# Reading a helical binder against sarcosine oxidase subunit gamma

The target is sarcosine oxidase subunit gamma from Rhodobacterales, and the chain used here may be one domain of it. The binder is a 69-residue helical minibinder.

Target sequence: MGNIKVNVVRKFKSDIEVKEHEDFGIISIRHKIKGSLSKKNLTDIIGSKLPKTNEILFLKKGCLAWMSNDEMWFIFSKSEPKKTINVLTNEIQMLNGLTVDISDSRIVFSLRGVLWRNVLAKGSPANLSDNSLKSGIIRRTRLGLVPVAIWCQDKENAFVICNRSVRDYVFNWLETASLRGSVPAFH

Starting binder sequence: MKEKVEKLLERMAEYFKGNPEYYEKVKRAGKFYKKYLEEYGEDDEDFLELYLRFLKRFFRIMKREAERR

Co-folded model of the target and the binder:
Amino acid sequence: MGNIKVNVVRKFKSDIEVKEHEDFGIISIRHKIKGSLSKKNLTDIIGSKLPKTNEILFLKKGCLAWMSNDEMWFIFSKSEPKKTINVLTNEIQMLNGLTVDISDSRIVFSLRGVLWRNVLAKGSPANLSDNSLKSGIIRRTRLGLVPVAIWCQDKENAFVICNRSVRDYVFNWLETASLRGSVPAFH
Amino acid sequence: MKEKVEKLLERMAEYFKGNPEYYEKVKRAGKFYKKYLEEYGEDDEDFLELYLRFLKRFFRIMKREAERR
Repeated sequence: MGNIKVNVVRKFKSDIEVKEHEDFGIISIRHKIKGSLSKKNLTDIIGSKLPKTNEILFLKKGCLAWMSNDEMWFIFSKSEPKKTINVLTNEIQMLNGLTVDISDSRIVFSLRGVLWRNVLAKGSPANLSDNSLKSGIIRRTRLGLVPVAIWCQDKENAFVICNRSVRDYVFNWLETASLRGSVPAFH
Repeated sequence: MKEKVEKLLERMAEYFKGNPEYYEKVKRAGKFYKKYLEEYGEDDEDFLELYLRFLKRFFRIMKREAERR
């Protein structure tokens, strides 16, 4: 029964090492909808404080990312038991929170290496400096022509999330941008 | 562990008997429990422990919210 596993993980190594992942799940949580979950109830359910503006919190079983004033994402490994995820989302829904599983609409890339900021700076207007995009910070921005979210894990590790529909564009952009002296281009 | 979950659901239902909003929430929790039992099996101790912890937290939260109106 092993062919459920994804064999489409793409990777390359140049100035940085980039891996394309399909083993992440993402639950979108909206908690300020009319009649919504109080902050205290939501922290009780999640077992963690909530992320502040542009914050991503690293938890034992995943991370909790601020996306907007009324939306956060719980990002987790798909190795997490489905029953655990189902009970969590049920708890939130039962208390009038809104959850949506958006795992199938997003692709996560991991970027490893001390030069990840230099690579991303070739095509993102965001301030990616150590003072602005430091560990625990997430930014929504663009990478070339497409919207992405970028977060810093530490000095050598960052992540990029994009819509599934643009996964090939982002992968090719990262590959080209990782080559010394290159500028990503079509063809 | 199944007995503990079902006993807690009964206590929650009795507690909210006179409060239709929260009584309906308890009924939905009972329906999800039965659905997951059918899916995971009645001897799935990991699920039963997870669900018991959920129900204890849910009961505590609902009592707090119901008292504040």

The starting design lays its second and third helices against two helical stretches of the target. One target stretch runs from L37 to I45, the other from K82 to L95. In the middle, binder F32, F54 and F58 cover target V87, N90, E91, M94 and L95. Around them sit polar contacts: binder Y40 hydrogen-bonds to target N86, binder D44 pairs with target K83, binder R57 with target E91, and binder R64 with target D44. Binder I61 and E65 both reach target N41.

Everything below, poses and outcomes alike, is a structure prediction model's opinion of the interface; none of it was measured at the bench. Each mutant is compared with the best design so far, and its substitutions are kept only if it takes that place.

## The aromatic middle of helices 2 and 3

What happens when two binder phenylalanines gain polar character, one on each helix, in F32H + F47Y? The pair is predicted to diminish binding, and the starting design stays in place. Before the change, F32 lies against target N90 and M94, while F47 only grazes K83 and V87. The model cannot place the mutant reliably, so its new contacts can't be read. Putting a more polar ring at F32 may cost greasy contact with M94, but the two changes are not separated here.

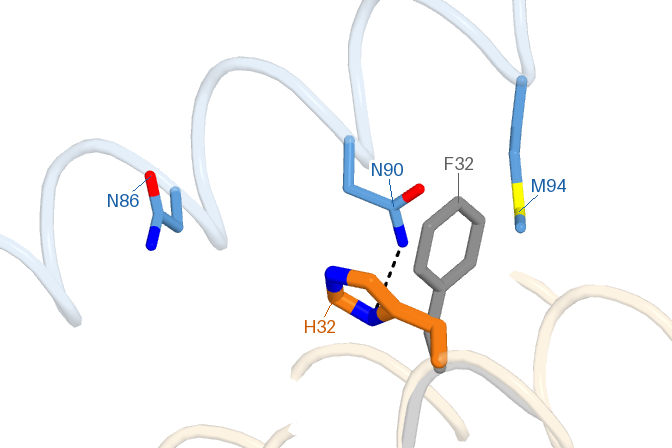
Binder F32H near target N86, N90 and M94, with the old side chain in gray, the new one orange and the target blue. Dashes in these pictures mark polar contacts in a single prediction; a bond that most other predictions lack is treated as absent in the text.

Can the ring at position 54, in the middle of helix 3, give way to a small amide, F54N? Predicted affinity decreases, so F54 stays. The phenylalanine covers target V87 and E91. Asparagine is smaller and polar, and gives up the aromatic ring, but the mutant has no trustworthy pose to show what replaces those contacts. The cause stays open.

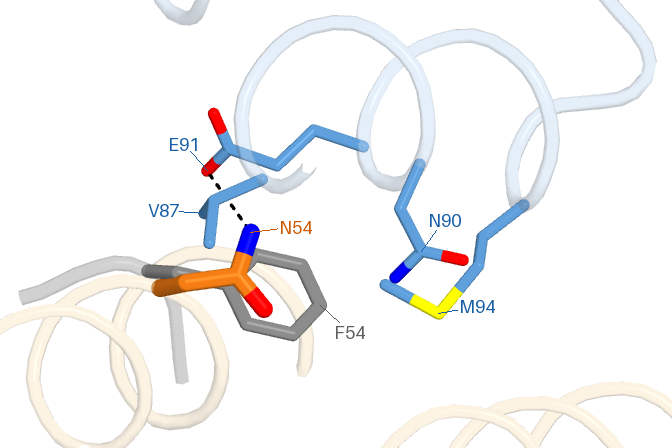
Binder F54N beside target V87, N90, E91 and M94.

What if the same ring becomes a greasy but non-aromatic leucine while a tyrosine on helix 2 becomes lysine, Y40K + F54L? This mutant is expected to reduce affinity greatly, and neither substitution is kept. Y40 starts out resting on target K83 and hydrogen-bonding to target N86. A lysine there would bring positive charge towards the positive K83, which is a plausible cost. The pose is too uncertain to confirm it, and F54L may share the blame.

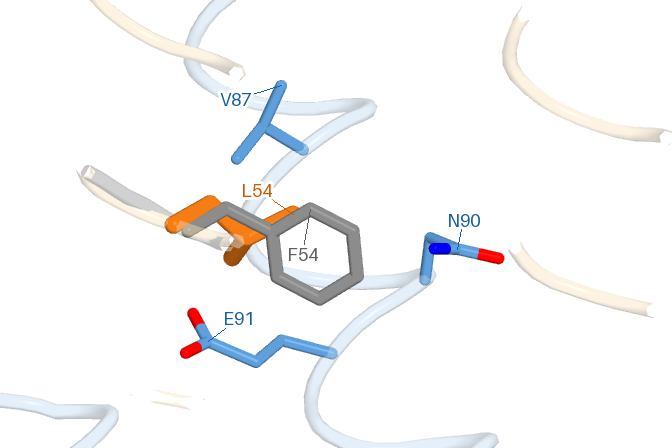
Binder F54L beside target V87, N90 and E91.

Does position 54 accept a ring that is also polar, F54H? The substitution is predicted to be harmless, with no real change, so the best design so far remains the start. H54 still covers target V87 and E91, and adds a hydrogen bond to E91. Nearby, F32 shifts its packing from M94 to V87. Histidine keeps an aromatic ring while offering polar atoms to E91, which probably explains why little is lost.

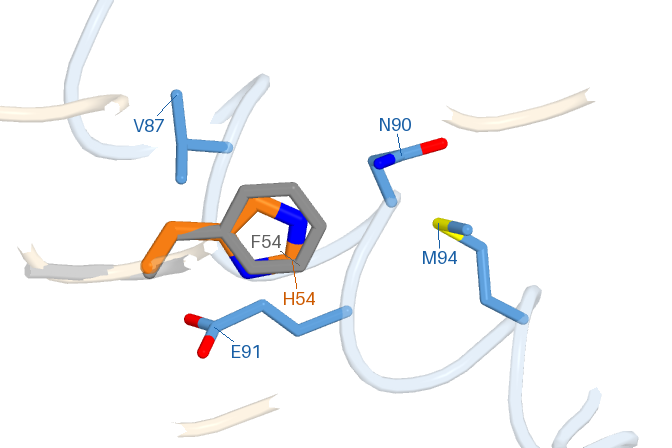
Binder F54H beside target V87, N90, E91 and M94.

And if both helix 3 phenylalanines change at once, F54L + F58H? Predicted affinity drops sharply, and the pair is dropped. In the starting design F58 sits on target M94 and L95, one turn along from F54. Placing the polar histidine against those two greasy residues looks like a poor match. Still, the mutant has no dependable pose, and the pair cannot say which substitution does more harm.

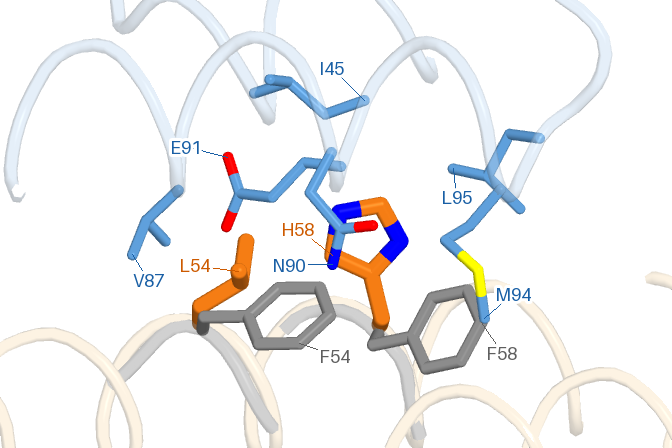
Binder F58H and F54L, laid onto the earlier design's pose, near target I45, V87, N90, E91, M94 and L95.

## Where helix 3 meets N41

Further along helix 3, what do a greasy-to-polar swap and the loss of a negative charge do together, in I61N + E65T? The mutant is predicted to be harmful, and the start holds its place. I61 originally packs against target N41 and L95, and E65 hydrogen-bonds to N41. Asparagine is less suited than isoleucine to a greasy neighbour such as L95, which may contribute. With no clear pose for the mutant, the two effects can't be split.

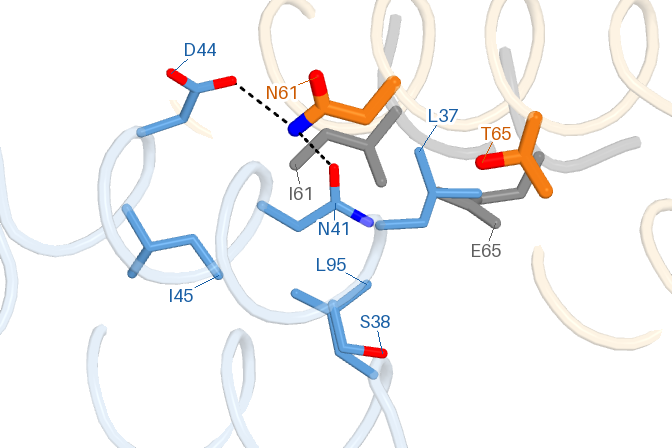
Binder I61N and E65T near target L37, S38, N41, D44, I45 and L95.

## Polar reach towards N90 and E91

Could this interface use more polar groups, with a glutamine on helix 2 and a small serine in the middle of helix 3, A29Q + F54S? The pair is predicted to boost binding by a large margin, and both substitutions are carried forward. A29 had only grazed target M94; Q29 packs on it and hydrogen-bonds to N90. S54 gives up V87 but hydrogen-bonds to E91, while F32 now covers V87 instead of M94. K25 also gains a hydrogen bond to target N96. Longer reach at 29 and a polar partner for E91 fit the gain, though the pair does not show how much each contributes, or why serine should fare so differently from asparagine at 54.

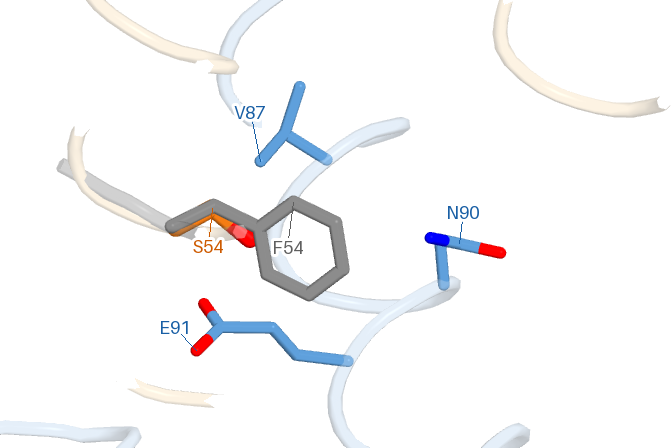
Binder F54S beside target V87, N90 and E91.

## The far half of helix 3

With Q29 and S54 in place, is there room for a phenylalanine further down helix 3, M62F? Predicted affinity decreases, so M62 is retained. The new ring does reach target M94, where the methionine had only skimmed L95. Yet R28 loses its packing on M94, F32 loses V87, and E65 loses its hydrogen bond to N41. F62 may be crowding its surroundings: the ring finds a greasy partner while contacts elsewhere fall away.

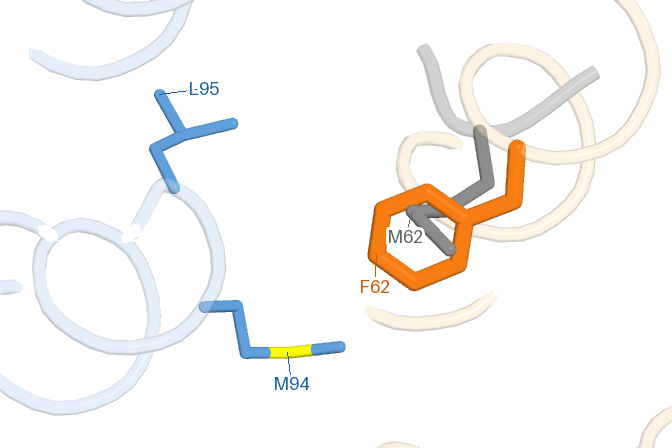
Binder M62F near target M94 and L95.

What does the arginine at position 64 contribute, if a leucine takes its place, R64L? The substitution is expected to reduce affinity, and R64 stays. The arginine hydrogen-bonds to target N41 and pairs its charge with target D44; L64 touches nothing consistently. Hydrogen bonds from K25 to N96, Y40 to N86 and E65 to N41 go missing too. The simplest reading is that leucine cannot answer the negative charge of D44.

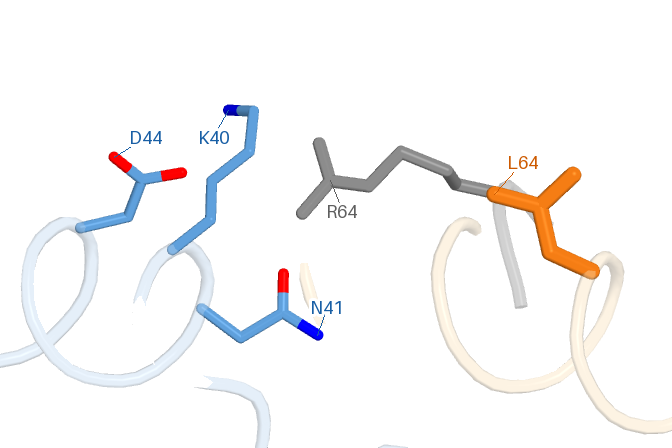
Binder R64L near target K40, N41 and D44.

Does position 58 need its ring, or will a smaller greasy side chain serve, F58L? It is predicted to enhance affinity, and L58 joins the best design so far. Leucine keeps the packing on target M94 and L95 and adds contact with E91, while R57 gives up its packing on target D44. Position 58 seems to want a greasy side chain more than an aromatic one, since leucine still suits M94 and L95.

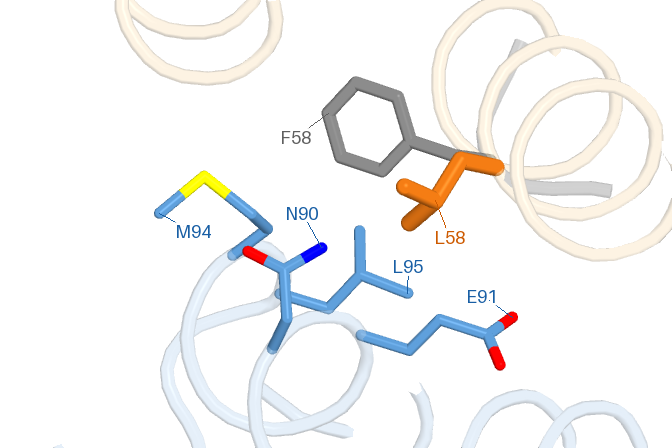
Binder F58L near target N90, E91, M94 and L95.

## Helix 2 and the K83 edge

Would the same exchange of ring for leucine work across the way on helix 2, F32L? Binding is predicted to stay about level, so F32 is kept. L32 holds on to target N90 but leaves V87. Y36 loses both its packing and its hydrogen bond to N86, and L50 loses its packing on K83. Those losses would suggest a decline, and the contacts don't explain why none is predicted; leucine's greasy character may be part of the answer.

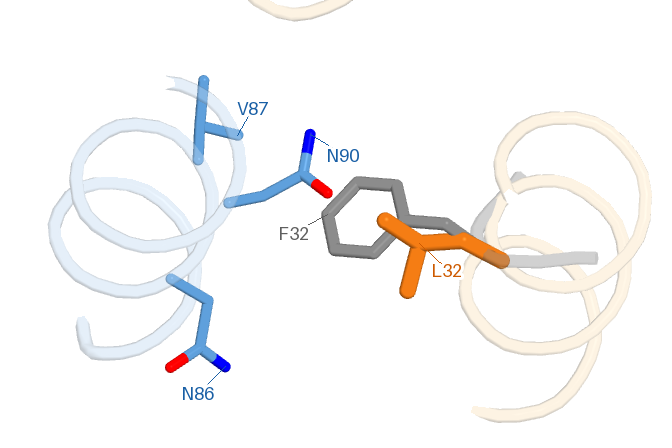
Binder F32L near target N86, V87 and N90.

What if helix 2 loses a positive charge while the start of helix 3 gets a slightly longer acid, R28T + D46E? The pair is predicted to be harmless but no improvement, and it is not carried forward. T28 packs on target M94, which R28 had only brushed, and E46 forms a salt bridge with target K83 where D46 came merely close. An acid facing a lysine is sound chemistry, but binder D44 already pairs with K83, so the extra one may add little.

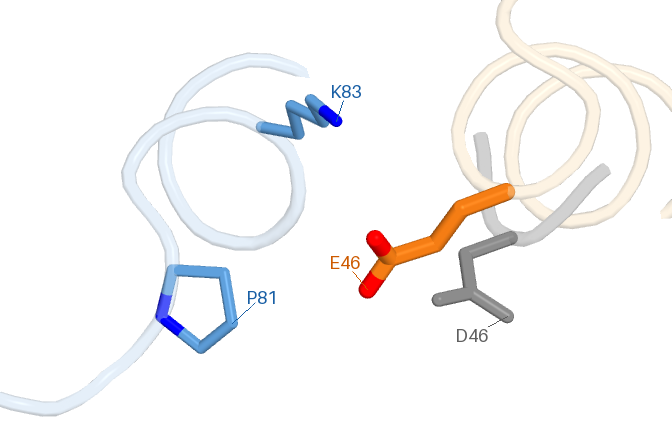
Binder D46E near target P81 and K83.

## Around N41 and M94

Can a large aromatic stand in for the acid at position 65, E65Y? Predicted affinity is essentially unchanged, and E65 remains. The glutamate's hydrogen bond to target N41 goes, as does R64's. In exchange, Y65 packs on target G35 and S36 and hydrogen-bonds to the backbone of G35, while M62 and R57 pick up packing elsewhere. The new polar and packing contacts probably offset the lost ones.

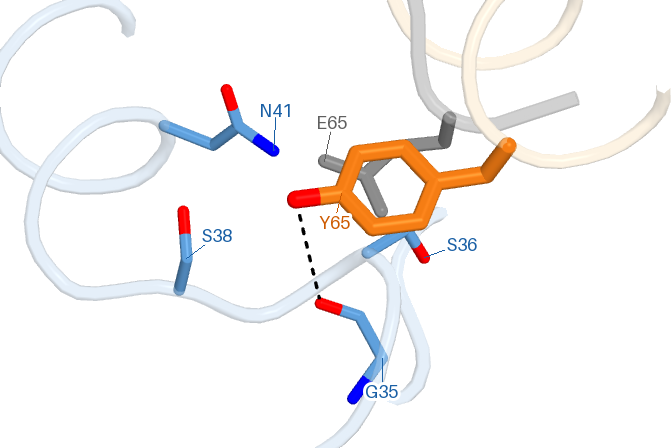
Binder E65Y near target G35, S36, S38 and N41.

Does M62F behave differently now that its neighbour at 58 is a leucine? This time the substitution is predicted to be helpful, and F62 is carried forward. The ring again packs on target M94, but R28 and E65 keep their contacts, and F32 now spans N86, V87 and N90. R57 regains packing on target D44, and I61 moves from L95 to I45. The costs are K25's hydrogen bond to N96 and L50's packing on T84. A likely reason is size: the smaller L58 may leave room for the larger F62.

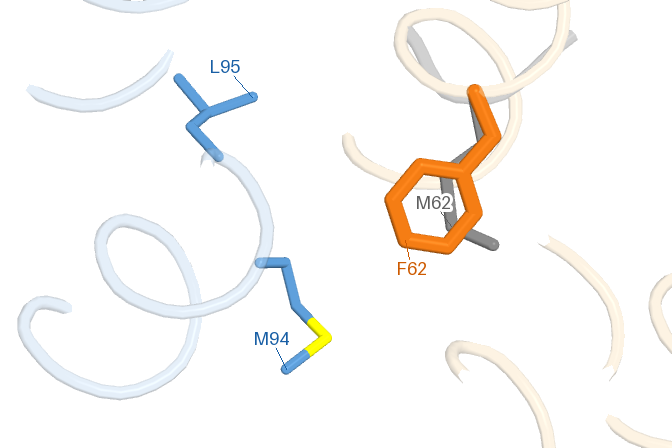
Binder M62F near target M94 and L95.

## F32 and its neighbours

How does F32H fare by itself in this improved setting? Predicted affinity decreases, and F32 stays. H32 keeps only target N90, losing N86 and V87. K25 and R28 also lose their packing on M94, and L50 its packing on K83. Histidine is more polar than phenylalanine, so it is probably a weaker partner for V87.

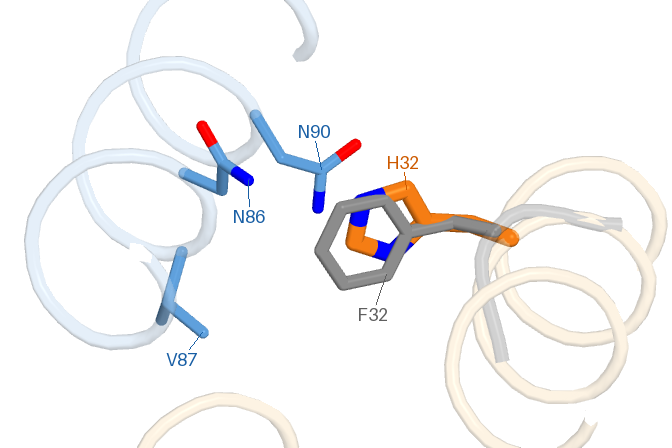
Binder F32H near target N86, V87 and N90.

What if position 32 becomes asparagine while the leucine at 50 grows into a tryptophan, F32N + L50W? The mutant is expected to weaken binding severely, and neither substitution is kept. N32 does hydrogen-bond to target N90, but its packing on N86, V87 and N90 is gone. W50 covers T84 and V87 and leaves K83, while Y36 and S54 lose packing of their own. One hydrogen bond may not repay the greasy surface lost at 32, although the tryptophan's share is unknown.

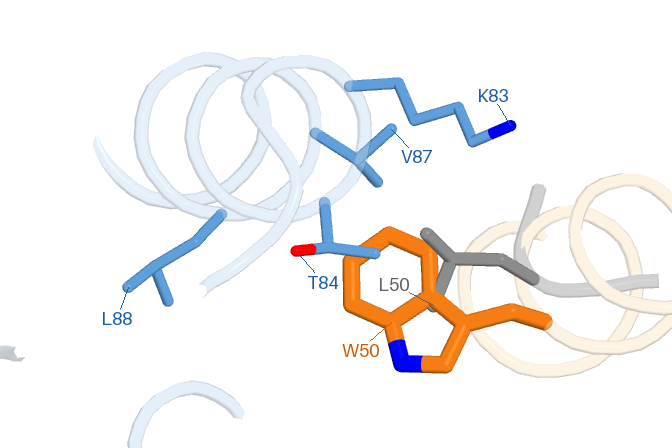
Binder L50W near target K83, T84, V87 and L88.

## The charged end of helix 3

What follows from reversing the charge at position 65, E65K? Predicted affinity falls by a wide margin, and E65 stays. The hydrogen bond to target N41 shrinks to a glancing touch. Y40 loses its hydrogen bond to N86, R64 its packing on L37, and I61 slides from I45 back to L95. Target K40 is close by, so an added positive charge on this side is a likely penalty. The neutral tyrosine, which left the prediction level, fits that view.

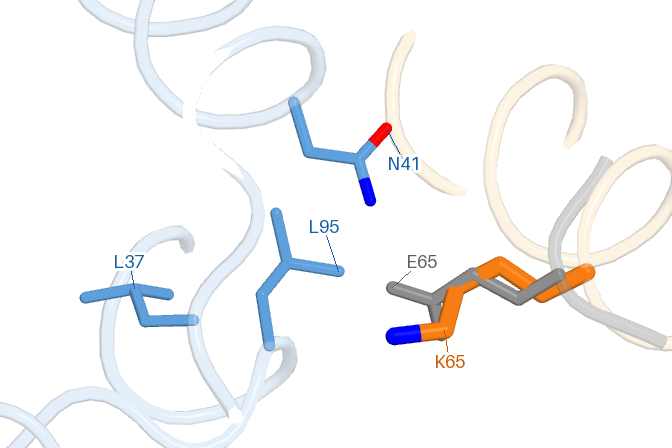
Binder E65K near target L37, N41 and L95.

Can this end trade its arginine for a broad aromatic and its isoleucine for an amide, I61N + R64W? The pair is predicted to diminish binding, and the best design so far is unchanged. N61 hydrogen-bonds to target N41 and packs on N41 and L95, but loses I45. W64 finds no lasting partner, so the hydrogen bond to N41 and the salt bridge to target D44 disappear. Losing the charge that answers D44 is the likelier cause, as with R64L, but I61N is not tested alone.

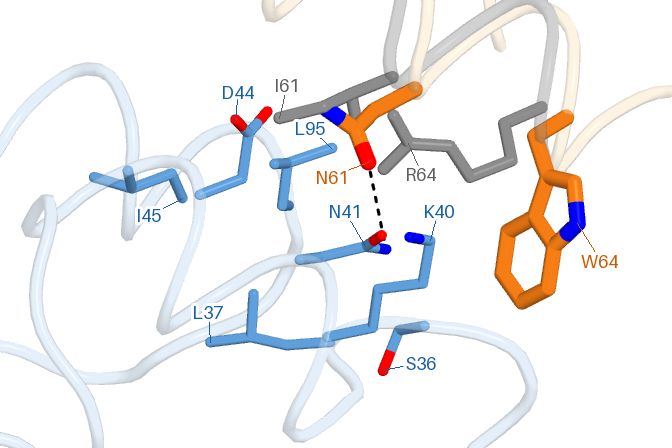
Binder R64W and I61N near target S36, L37, K40, N41, D44, I45 and L95.

## The design that stands at the end

The overall best is the starting design with A29Q + F54S + F58L + M62F. It is predicted to bind far better than the start, in a pose the model holds with confidence.

Final binder sequence: MKEKVEKLLERMAEYFKGNPEYYEKVKRQGKFYKKYLEEYGEDDEDFLELYLRSLKRLFRIFKREAERR

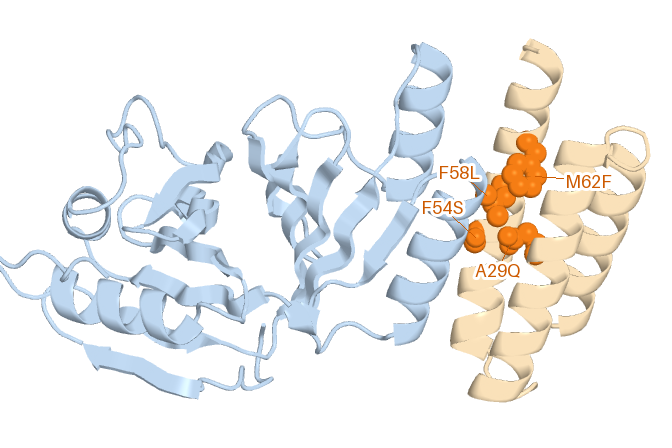
The whole final complex, with the target in pale blue, the binder in pale orange and the side chains that differ from the start as orange spheres.

## What this target wants from a binder

The predictions favor a greasy centre with polar groups placed around it. Against target V87, M94 and L95, the binder does best with greasy side chains at 32, 58 and 62. Position 32 tolerates leucine but not histidine, and asparagine fails there alongside another change. Position 58 prefers leucine to phenylalanine. Position 62 welcomes phenylalanine only once 58 is leucine, so neighbouring sizes are best judged together.

Target N90 and E91 call for polar partners. Glutamine at 29 and serine at 54 arrive together in the largest gain, so their shares remain unknown. Position 54 is hard to predict from chemistry alone: histidine is neutral, asparagine is harmful, and leucine appears only in failing pairs. R57 adds a positive charge facing E91.

At the edges, charge should answer charge. Binder D44 suits target K83, and a second acid nearby brings no predicted gain. Y40 contacts both K83 and N86; lysine there appears only in a failing pair. R64 is worth keeping for target D44, since both mutants that lose it do worse. At 65, near target N41, glutamate or tyrosine serves, but lysine is best avoided. Isoleucine at 61 is the safer choice, though asparagine has been seen there only in company.